# Design review: a nanobody against a CheY-like receiver domain

The starting design was a 117-residue nanobody (VHH) directed at a CheY or CheY-like receiver domain from Ohtaekwangia koreensis. All structures and outcomes here are computed predictions, and no binding was measured. Numbering runs sequentially along each chain, without an antibody numbering scheme.

Target: MSMDKKTILVVDDESINHFIYEKLLNTIGWSNKVYSAYSGSEALEIVKDHCRGLVSMPDLILLDLHMPRMNGFDFIREFKALDCLEGKQDRVVIAVVSSSLDPAEHEKARSLGARHIFSKPLSSDQLESLAEIEFN

Starting design: QVQLQESGGGLVQPGGSLRLSCAASGFTFSDYDMRWYRQAPGEEREFVAFIDPSGGKINYADSVKGRFTISRDNGKNTLYLQMNSLKPEDTAVYFCVAHALWSRFSWGQGTQVTVSS

Structure prediction before any mutation:
């Protein structure tokens, strides 16, 4: 699969979801470099590490919408506004993974640039399908 | 459990120097990226410096380049920040920060640096 060696940024304020992602990736056999962020602010710092020449740009961001202080919508707006990324933001696949069933929230995320929207929990089939669409 | 304890802060005159230390325990220090952040009253936390596990990658905020030097001693599990030519705008609480894959950012409690004329 083409996801091998891709960089993934996981953004979710609950540690259980990070364990679920770790288990999911192990189950499907992907050896990805994964950065965990437990807030939108932490996620922005990891993205800025790319601007500092310290890490590769994430290929995929798995993003929760409902987080305290900086929610997922705020994160997408801040990410898109980072001048230091020099317009390369469109190369990054943003996939929202959310407990929300509200179609208005899903539409808002898509209008901000989320390319995929999934309900929690994310399945291996959904992740593999996303990779087929985006990275083949 | 990641434990980070900063020390070496204090009151200093403009143009002076301080050396901050961060003692680390509860994790394999040599596997972690290490950072310094600072926060002035009423402001958001600001990136200061980064050093990777080997010391091969180092980066500084523009505001401190040429004045501050980050280093680490993996044998002593200690991170350092040498701060020279200090200015009043360097006044802040300085935080040691550790991060590795799959981990959250782990923050120390901070040490106060005050540069007053």
């Amino acid at each position: 699969m083409s996801m091998d060696k891709k960089t993934i940024l996981v953004v979710d304020d609950e540690s259980i979801n990070h364990f679920i992602y770790e288990k999911l990736l192990n189950t499907i056999g992907w050896s990805n470099k994964v950065y965990s962020a437990y807030s939108g602010s932490e996620a922005l710092e990891i993205v800025k590490d790319h601007c500092r020449g310290l890490v590769s740009m994430p290929d995929l961001i798995l993003l929760d919408l409902h987080m305290p202080r900086m929610n997922g919508f705020d994160f997408i707006r801040e990410f898109k506004a980072l001048d230091c990324l020099e317009g390369k933001q469109d190369r990054v696949v943003i996939a929202v993974v959310s407990s929300s069933l509200d179609p208005a929230e899903h539409e808002k995320a898509r209008s901000l640039g989320a390319r995929h929207i999934f309900s929690k929990p994310l399945s291996s089939d959904q992740l593999e399908s996303l990779a087929e669409i985006e990275f083949n | 459990q990641v434990q980070l304890q900063e020390s070496g802060g204090g009151l200093v005159q403009p143009g002076g120097s301080l050396r901050l230390s961060c003692a680390a325990s509860g994790f394999t220090f040599s596997d972690y990226d290490m950072r310094w952040y600072r926060q002035a009253p009423g402001e958001e936390r600001e990136f200061v410096a980064f050093i990777d596990p080997s010391g091969g990658k180092i980066n500084y905020a523009d505001s401190v380049k040429g004045r501050f030097t980050i280093s680490r001693d993996n044998g002593k599990n200690t991170l350092y920040l040498q701060m020279n030519s200090l200015k009043p705008e360097d006044t802040a609480v300085y935080f040691c920060v550790a991060h590795a894959l799959w981990s959250r950012f782990s923050w120390g409690q901070g040490t106060q640096v005050t540069v007053s004329s």

The binder sat against a target helix and its neighbouring strand and loops. Arg35 in CDR1 formed a salt bridge with target Asp49, close to the like charge of target Arg52. Framework residue Tyr37 hydrogen-bonded to target Glu45, while Phe47 lay against target Arg52. In CDR2, Phe50, Lys57 and Asn59 gathered around target Arg52 and Leu54.

CDR3 supplied the rest. His99 touched target Ile46, Leu101 met target Lys33 and Tyr35, and Trp102 reached target Tyr21, Glu22, Leu25 and Val34. Arg104 rested on target Tyr38, and Phe105 covered target Glu42, Glu45 and Ile46.

## Trial 1: Phe50 to Val

Changing Phe50 to Val in CDR2 gave a stronger predicted binder and became the running best. Valine still touched target Leu54, so a small hydrophobic group apparently sufficed. The gain came although binder Lys57 and Asn59 lost their contacts with that leucine and binder Asp33 now lay near the like-charged target Asp49.

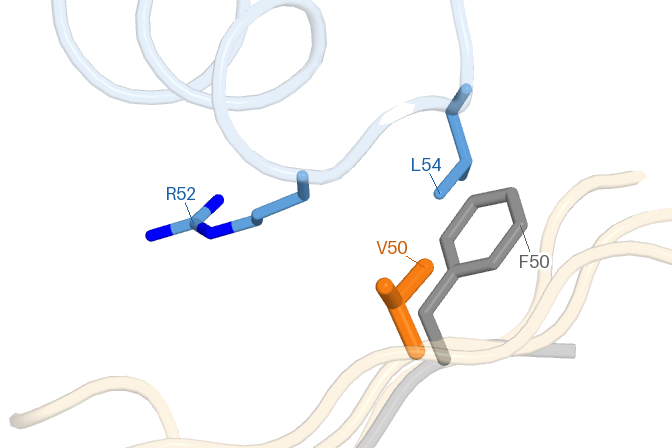
Phe50 to Val beside target Arg52 and Leu54, with the old side chain gray, the new one orange and target residues blue. Only one of the repeated predictions is pictured each time, with dashes for its possible hydrogen bonds; only those that persist from model to model count as bonds in the text.

## Trial 2: Leu101 to Pro

With Leu101 changed to Pro in CDR3, the modelled interaction gained strength, and the change was kept. Proline gave up target Lys33, stayed against Tyr35 and added a backbone-to-backbone hydrogen bond with Ser36. Binder Phe105 gained a backbone hydrogen bond to target Glu42, while Trp102 lost part of its hold. Proline's rigidity may have settled the loop against the target strand.

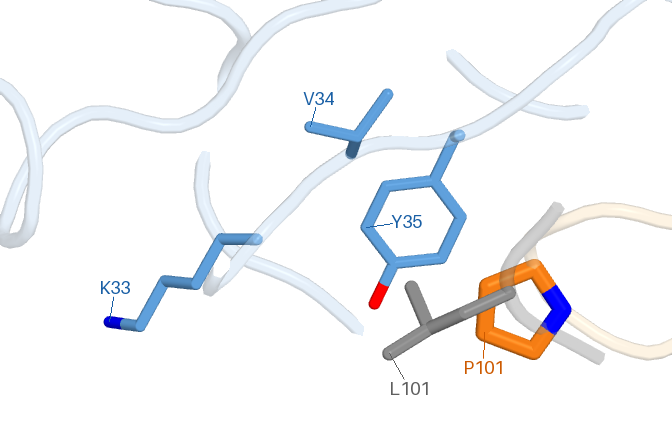
Leu101 to Pro with target Lys33, Val34 and Tyr35.

## Trial 3: Trp102 to Gly

Trp102 to Gly left the binder about as sticky in the prediction, and the running best stood. Tryptophan had lain against target Glu22 and Val34, whereas glycine only grazed Val34, Ser36 and Tyr38. Binder Asn59 also lost its hydrogen bond to the backbone of target Arg52. The large ring apparently contributed little overall.

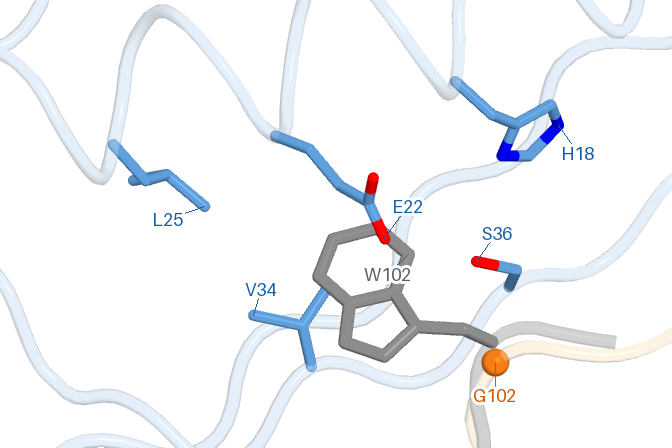
Trp102 to Gly with target His18, Glu22, Leu25, Val34 and Ser36.

## Trial 4: Arg104 to Ile

The Arg104 to Ile variant was modelled as a far weaker binder and was dropped. Arginine had rested on target Tyr38, but the variant could not be placed reliably. A short, branched side chain may lack the reach and charge that suit an aromatic ring among acidic residues.

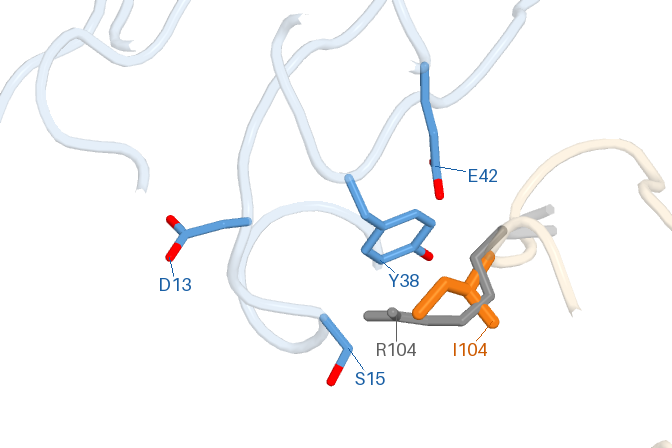
Arg104 to Ile with target Asp13, Ser15, Tyr38 and Glu42.

## Trial 5: Asn59 to Tyr

Changing Asn59 to Tyr in CDR2 cost much of the predicted strength, so asparagine stayed. It had leaned on target Arg52 and hydrogen-bonded to its backbone. The variant had no dependable binding position, perhaps because the ring was too bulky for this spot.

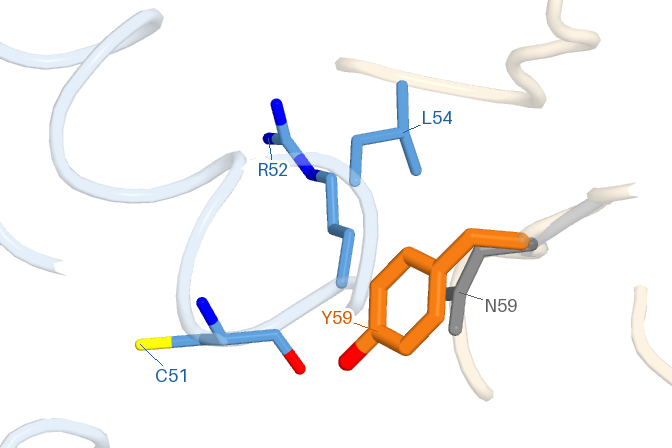
Asn59 to Tyr, laid onto the earlier design's pose, with target Cys51, Arg52 and Leu54.

## Trial 6: Phe105 to Tyr

Phe105 to Tyr made the binder far less sticky in the model and was discarded. Tyrosine still met target Glu42 and Glu45, but lost both the contact with Ile46 and the backbone hydrogen bond to Glu42. The added hydroxyl may have disturbed a close fit against the helix.

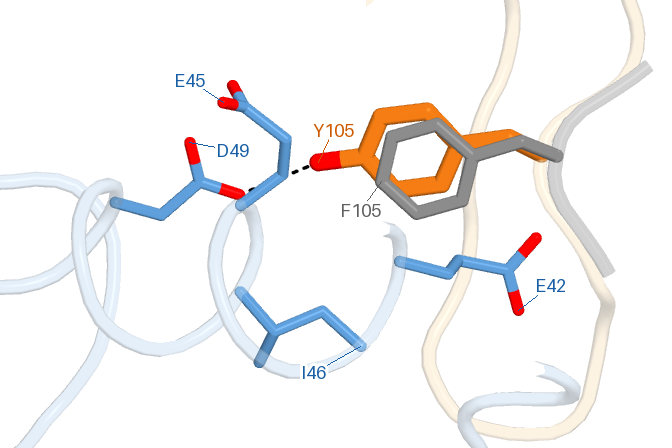
Phe105 to Tyr with target Glu42, Glu45, Ile46 and Asp49.

## Trial 7: Asp33 to Leu

Changing Asp33 to Leu in CDR1 gave a weaker predicted binder and was not kept. Leucine removed the like-charge pairing with target Asp49 and touched Leu54. Binder His99 and Trp102 gained contacts too, while Pro101 came away from target Tyr35. These mostly favorable-looking shifts do not explain the decline.

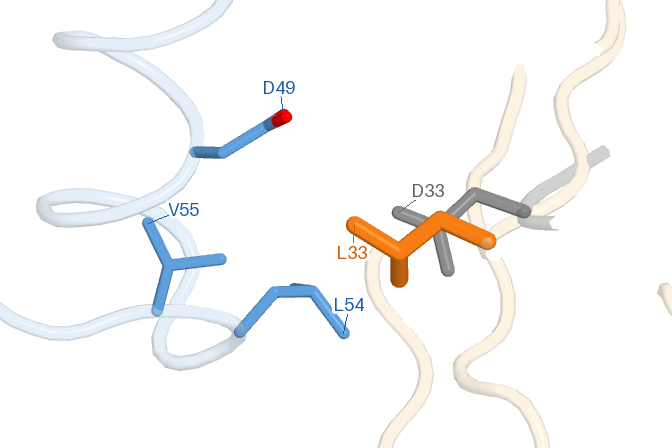
Asp33 to Leu with target Asp49, Leu54 and Val55.

## Trial 8: Arg35 to Ser

With Arg35 changed to Ser in CDR1, the computed interaction lost a great deal of strength, and arginine was retained. Serine is too short and uncharged to replace the salt bridge with target Asp49, and the model found no convincing complex. That bridge probably outweighed any repulsion from target Arg52.

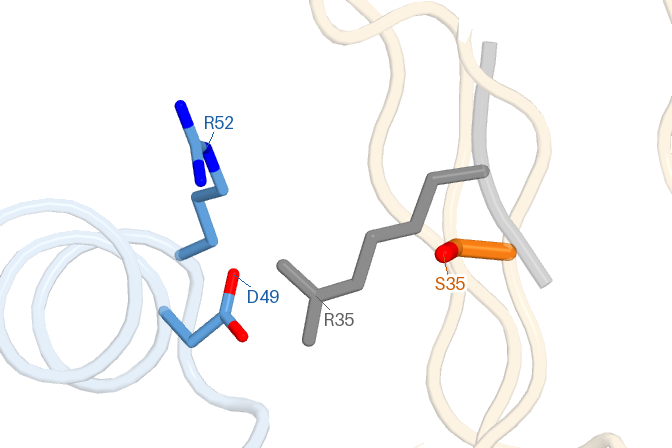
Arg35 to Ser with target Asp49 and Arg52.

## Trial 9: Arg104 to Trp

Arg104 to Trp was predicted to leave the binder much less sticky and was set aside. Tryptophan could in principle stack on target Tyr38 in place of arginine, yet the variant's placement was uncertain. As with isoleucine, hydrophobic bulk seemed a poor substitute for a flexible, positive side chain.

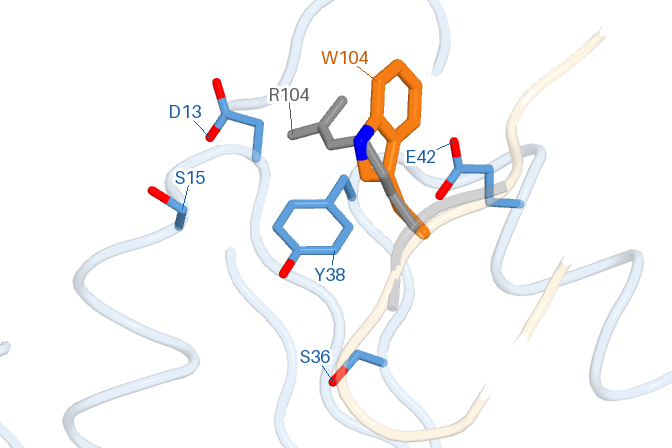
Arg104 to Trp with target Asp13, Ser15, Ser36, Tyr38 and Glu42.

## Trial 10: Phe105 to Trp

The Phe105 to Trp variant was a far weaker binder in the model and went no further. The larger ring still covered target Glu42, Glu45 and Ile46, but the backbone hydrogen bond to Glu42 disappeared. Binder Pro101 lost its hold on target Tyr35 and Ser36, although His99 and Trp102 found new contacts. The extra bulk probably displaced CDR3.

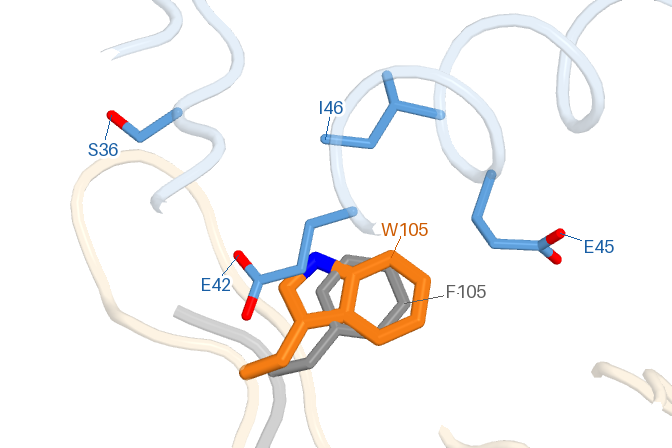
Phe105 to Trp with target Ser36, Glu42, Glu45 and Ile46.

## Trial 11: Trp102 to Lys

Changing Trp102 to Lys strengthened the predicted interaction, making this the running best. Lysine gave up the packing against target Glu22 and Val34 and only brushed Val34, Ser36 and Tyr38. Binder Asn59 again lost its hydrogen bond. Glycine had done the same without benefit, so these contacts leave the gain unexplained. Positive charge may suit the acidic surroundings.

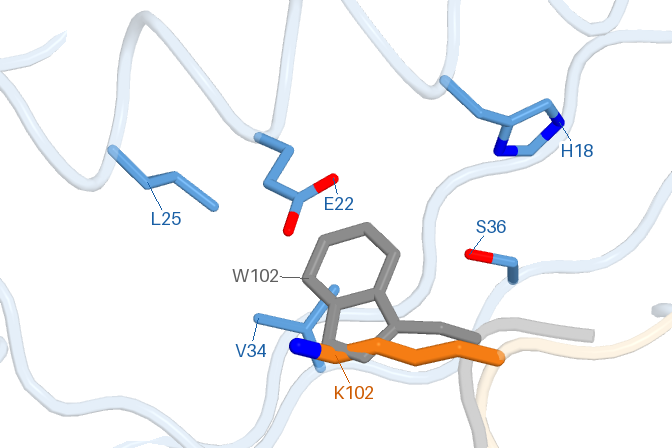
Trp102 to Lys with target His18, Glu22, Leu25, Val34 and Ser36.

## Trial 12: Arg104 to Tyr

Arg104 to Tyr reduced the binder's expected stickiness and was not adopted. In the running best, arginine hydrogen-bonded to target Ser15 as well as resting on Tyr38. Tyrosine preserved only the ring contact, suggesting that arginine's charged, hydrogen-bonding tip mattered too.

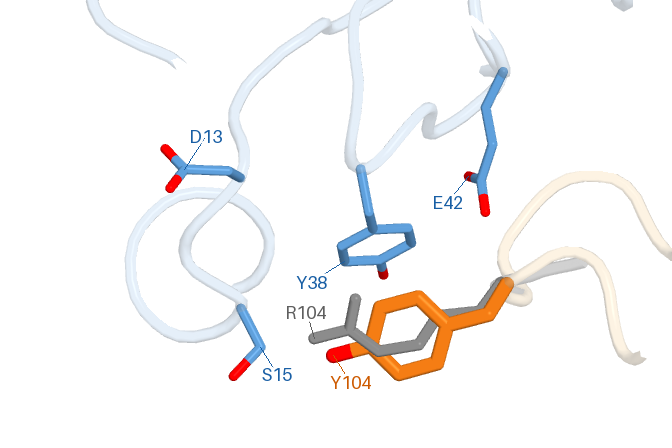
Arg104 to Tyr with target Asp13, Ser15, Tyr38 and Glu42.

## Trial 13: Asn59 to Trp

Changing Asn59 to Trp produced a much weaker predicted binder, leaving the running best in place. Asparagine now simply leaned on target Arg52, yet replacing it again left no trustworthy arrangement of the two proteins. With no hydrogen bond to lose, crowding seemed the likelier cause.

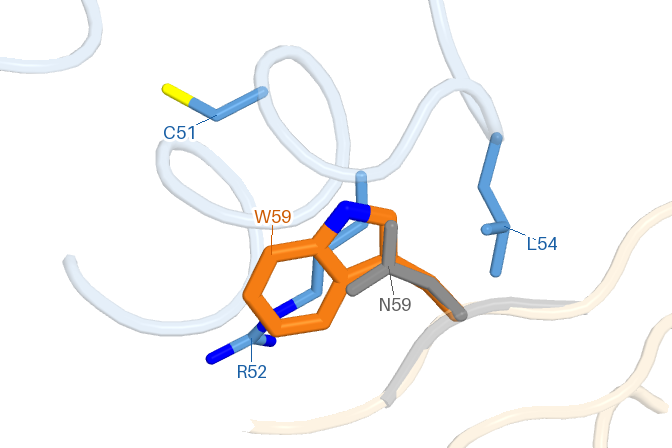
Asn59 to Trp, laid onto the earlier design's pose, with target Cys51, Arg52 and Leu54.

## Trial 14: Arg104 to Asp

With Arg104 changed to Asp, the modelled interaction weakened sharply, so arginine stayed. Aspartate touched target Tyr38 but lost the Ser15 hydrogen bond and put negative charge near Glu42. Binder Phe105 also lost its backbone hydrogen bond to that glutamate, while Lys57 picked up target Leu54. Charge repulsion plausibly added to the cost of losing arginine.

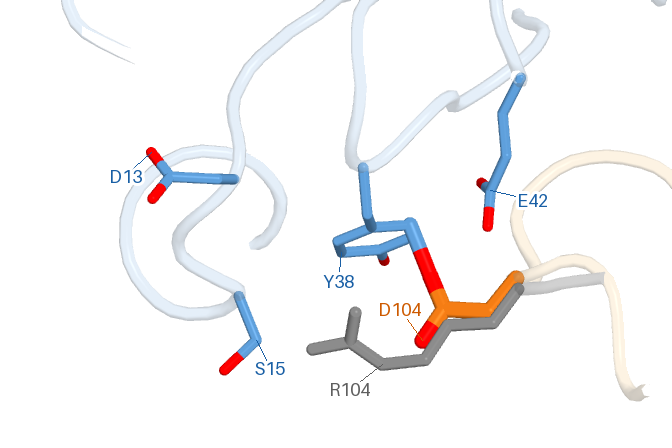
Arg104 to Asp with target Asp13, Ser15, Tyr38 and Glu42.

## Trial 15: Lys102 to Phe

Lys102 to Phe made the binder less sticky in the prediction, and lysine was retained. Phenylalanine restored the packing against target Glu22 and Val34 that tryptophan had made. More contact again brought no advantage, consistent with charge mattering more here than an aromatic surface.

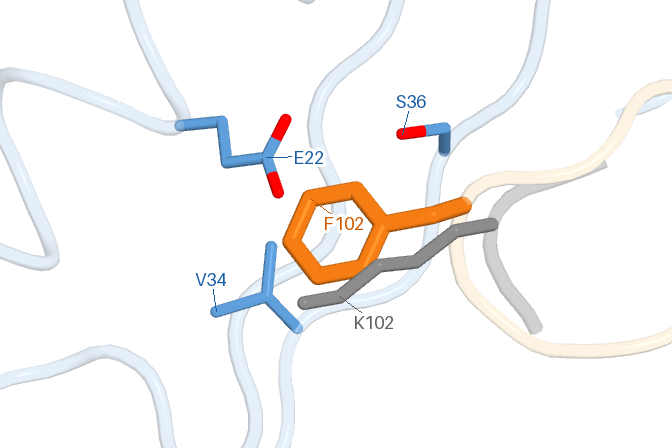
Lys102 to Phe with target Glu22, Val34 and Ser36.

## Trial 16: Phe105 to Tyr

Phe105 to Tyr, now tried alongside Lys102, gave a far weaker modelled binder and was dropped. This time the backbone hydrogen bond to target Glu42 survived, but the Ile46 contact was lost again. Since tryptophan had kept that contact and also fared badly, the precise fit of phenylalanine seemed more important than any single interaction.

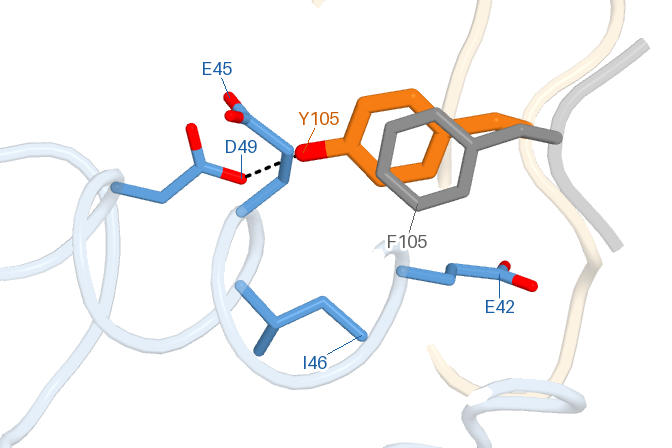
Phe105 to Tyr with target Glu42, Glu45, Ile46 and Asp49.

## Trial 17: Val50 to Phe

Changing Val50 back to Phe weakened the predicted interaction, so valine remained. Both touched target Leu54. With phenylalanine, binder Lys57 and Asn59 regained hydrogen bonds to the target backbone, and Asp33 no longer sat near target Asp49. The contacts do not account for the result, but it agreed with the first trial.

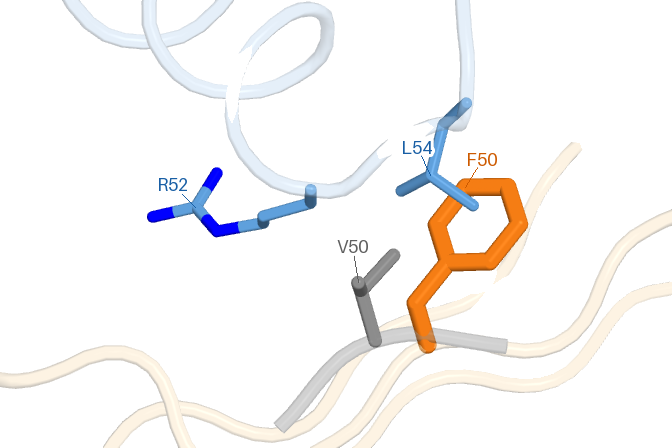
Val50 to Phe with target Arg52 and Leu54.

## The final design and what the target wants

The best design came from trial 11 and carried Phe50 to Val, Leu101 to Pro and Trp102 to Lys. It was predicted to bind far better than the start, with a confidently modelled interface.

Final design: QVQLQESGGGLVQPGGSLRLSCAASGFTFSDYDMRWYRQAPGEEREFVAVIDPSGGKINYADSVKGRFTISRDNGKNTLYLQMNSLKPEDTAVYFCVAHAPKSRFSWGQGTQVTVSS

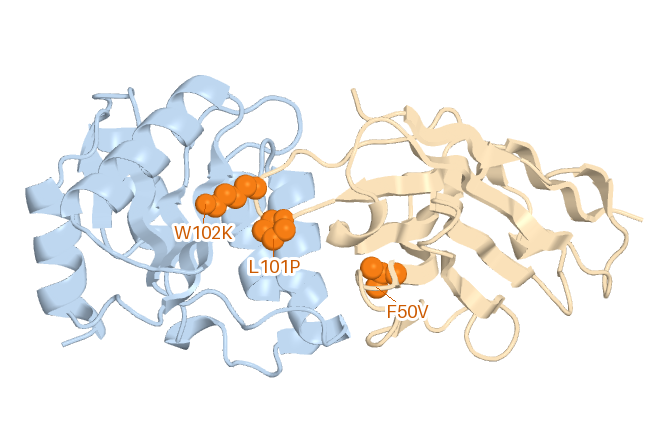
The whole final complex, with the target pale blue, the binder pale orange and the side chains that differ from the start as orange spheres.

The predictions favor a binder anchored by Arg35 paired with target Asp49, Arg104 against target Tyr38 and Ser15, and Phe105 fitted over target Glu42, Glu45 and Ile46. Binder Tyr37, Phe47 and His99 also held their contacts, but were never varied.

Around those anchors, the models prefer a small hydrophobic residue at binder position 50 against target Leu54, and compact asparagine at 59 beside target Arg52. They also favor proline at 101 along the target strand, and lysine over an aromatic ring at 102.

They argue against removing either anchoring arginine, placing an acid at 104, enlarging Phe105 or putting a large ring at 59. Even Asp33, despite its like-charged target neighbour, fared better than leucine, so neither extra packing nor relief of an apparent repulsion ensured a predicted gain.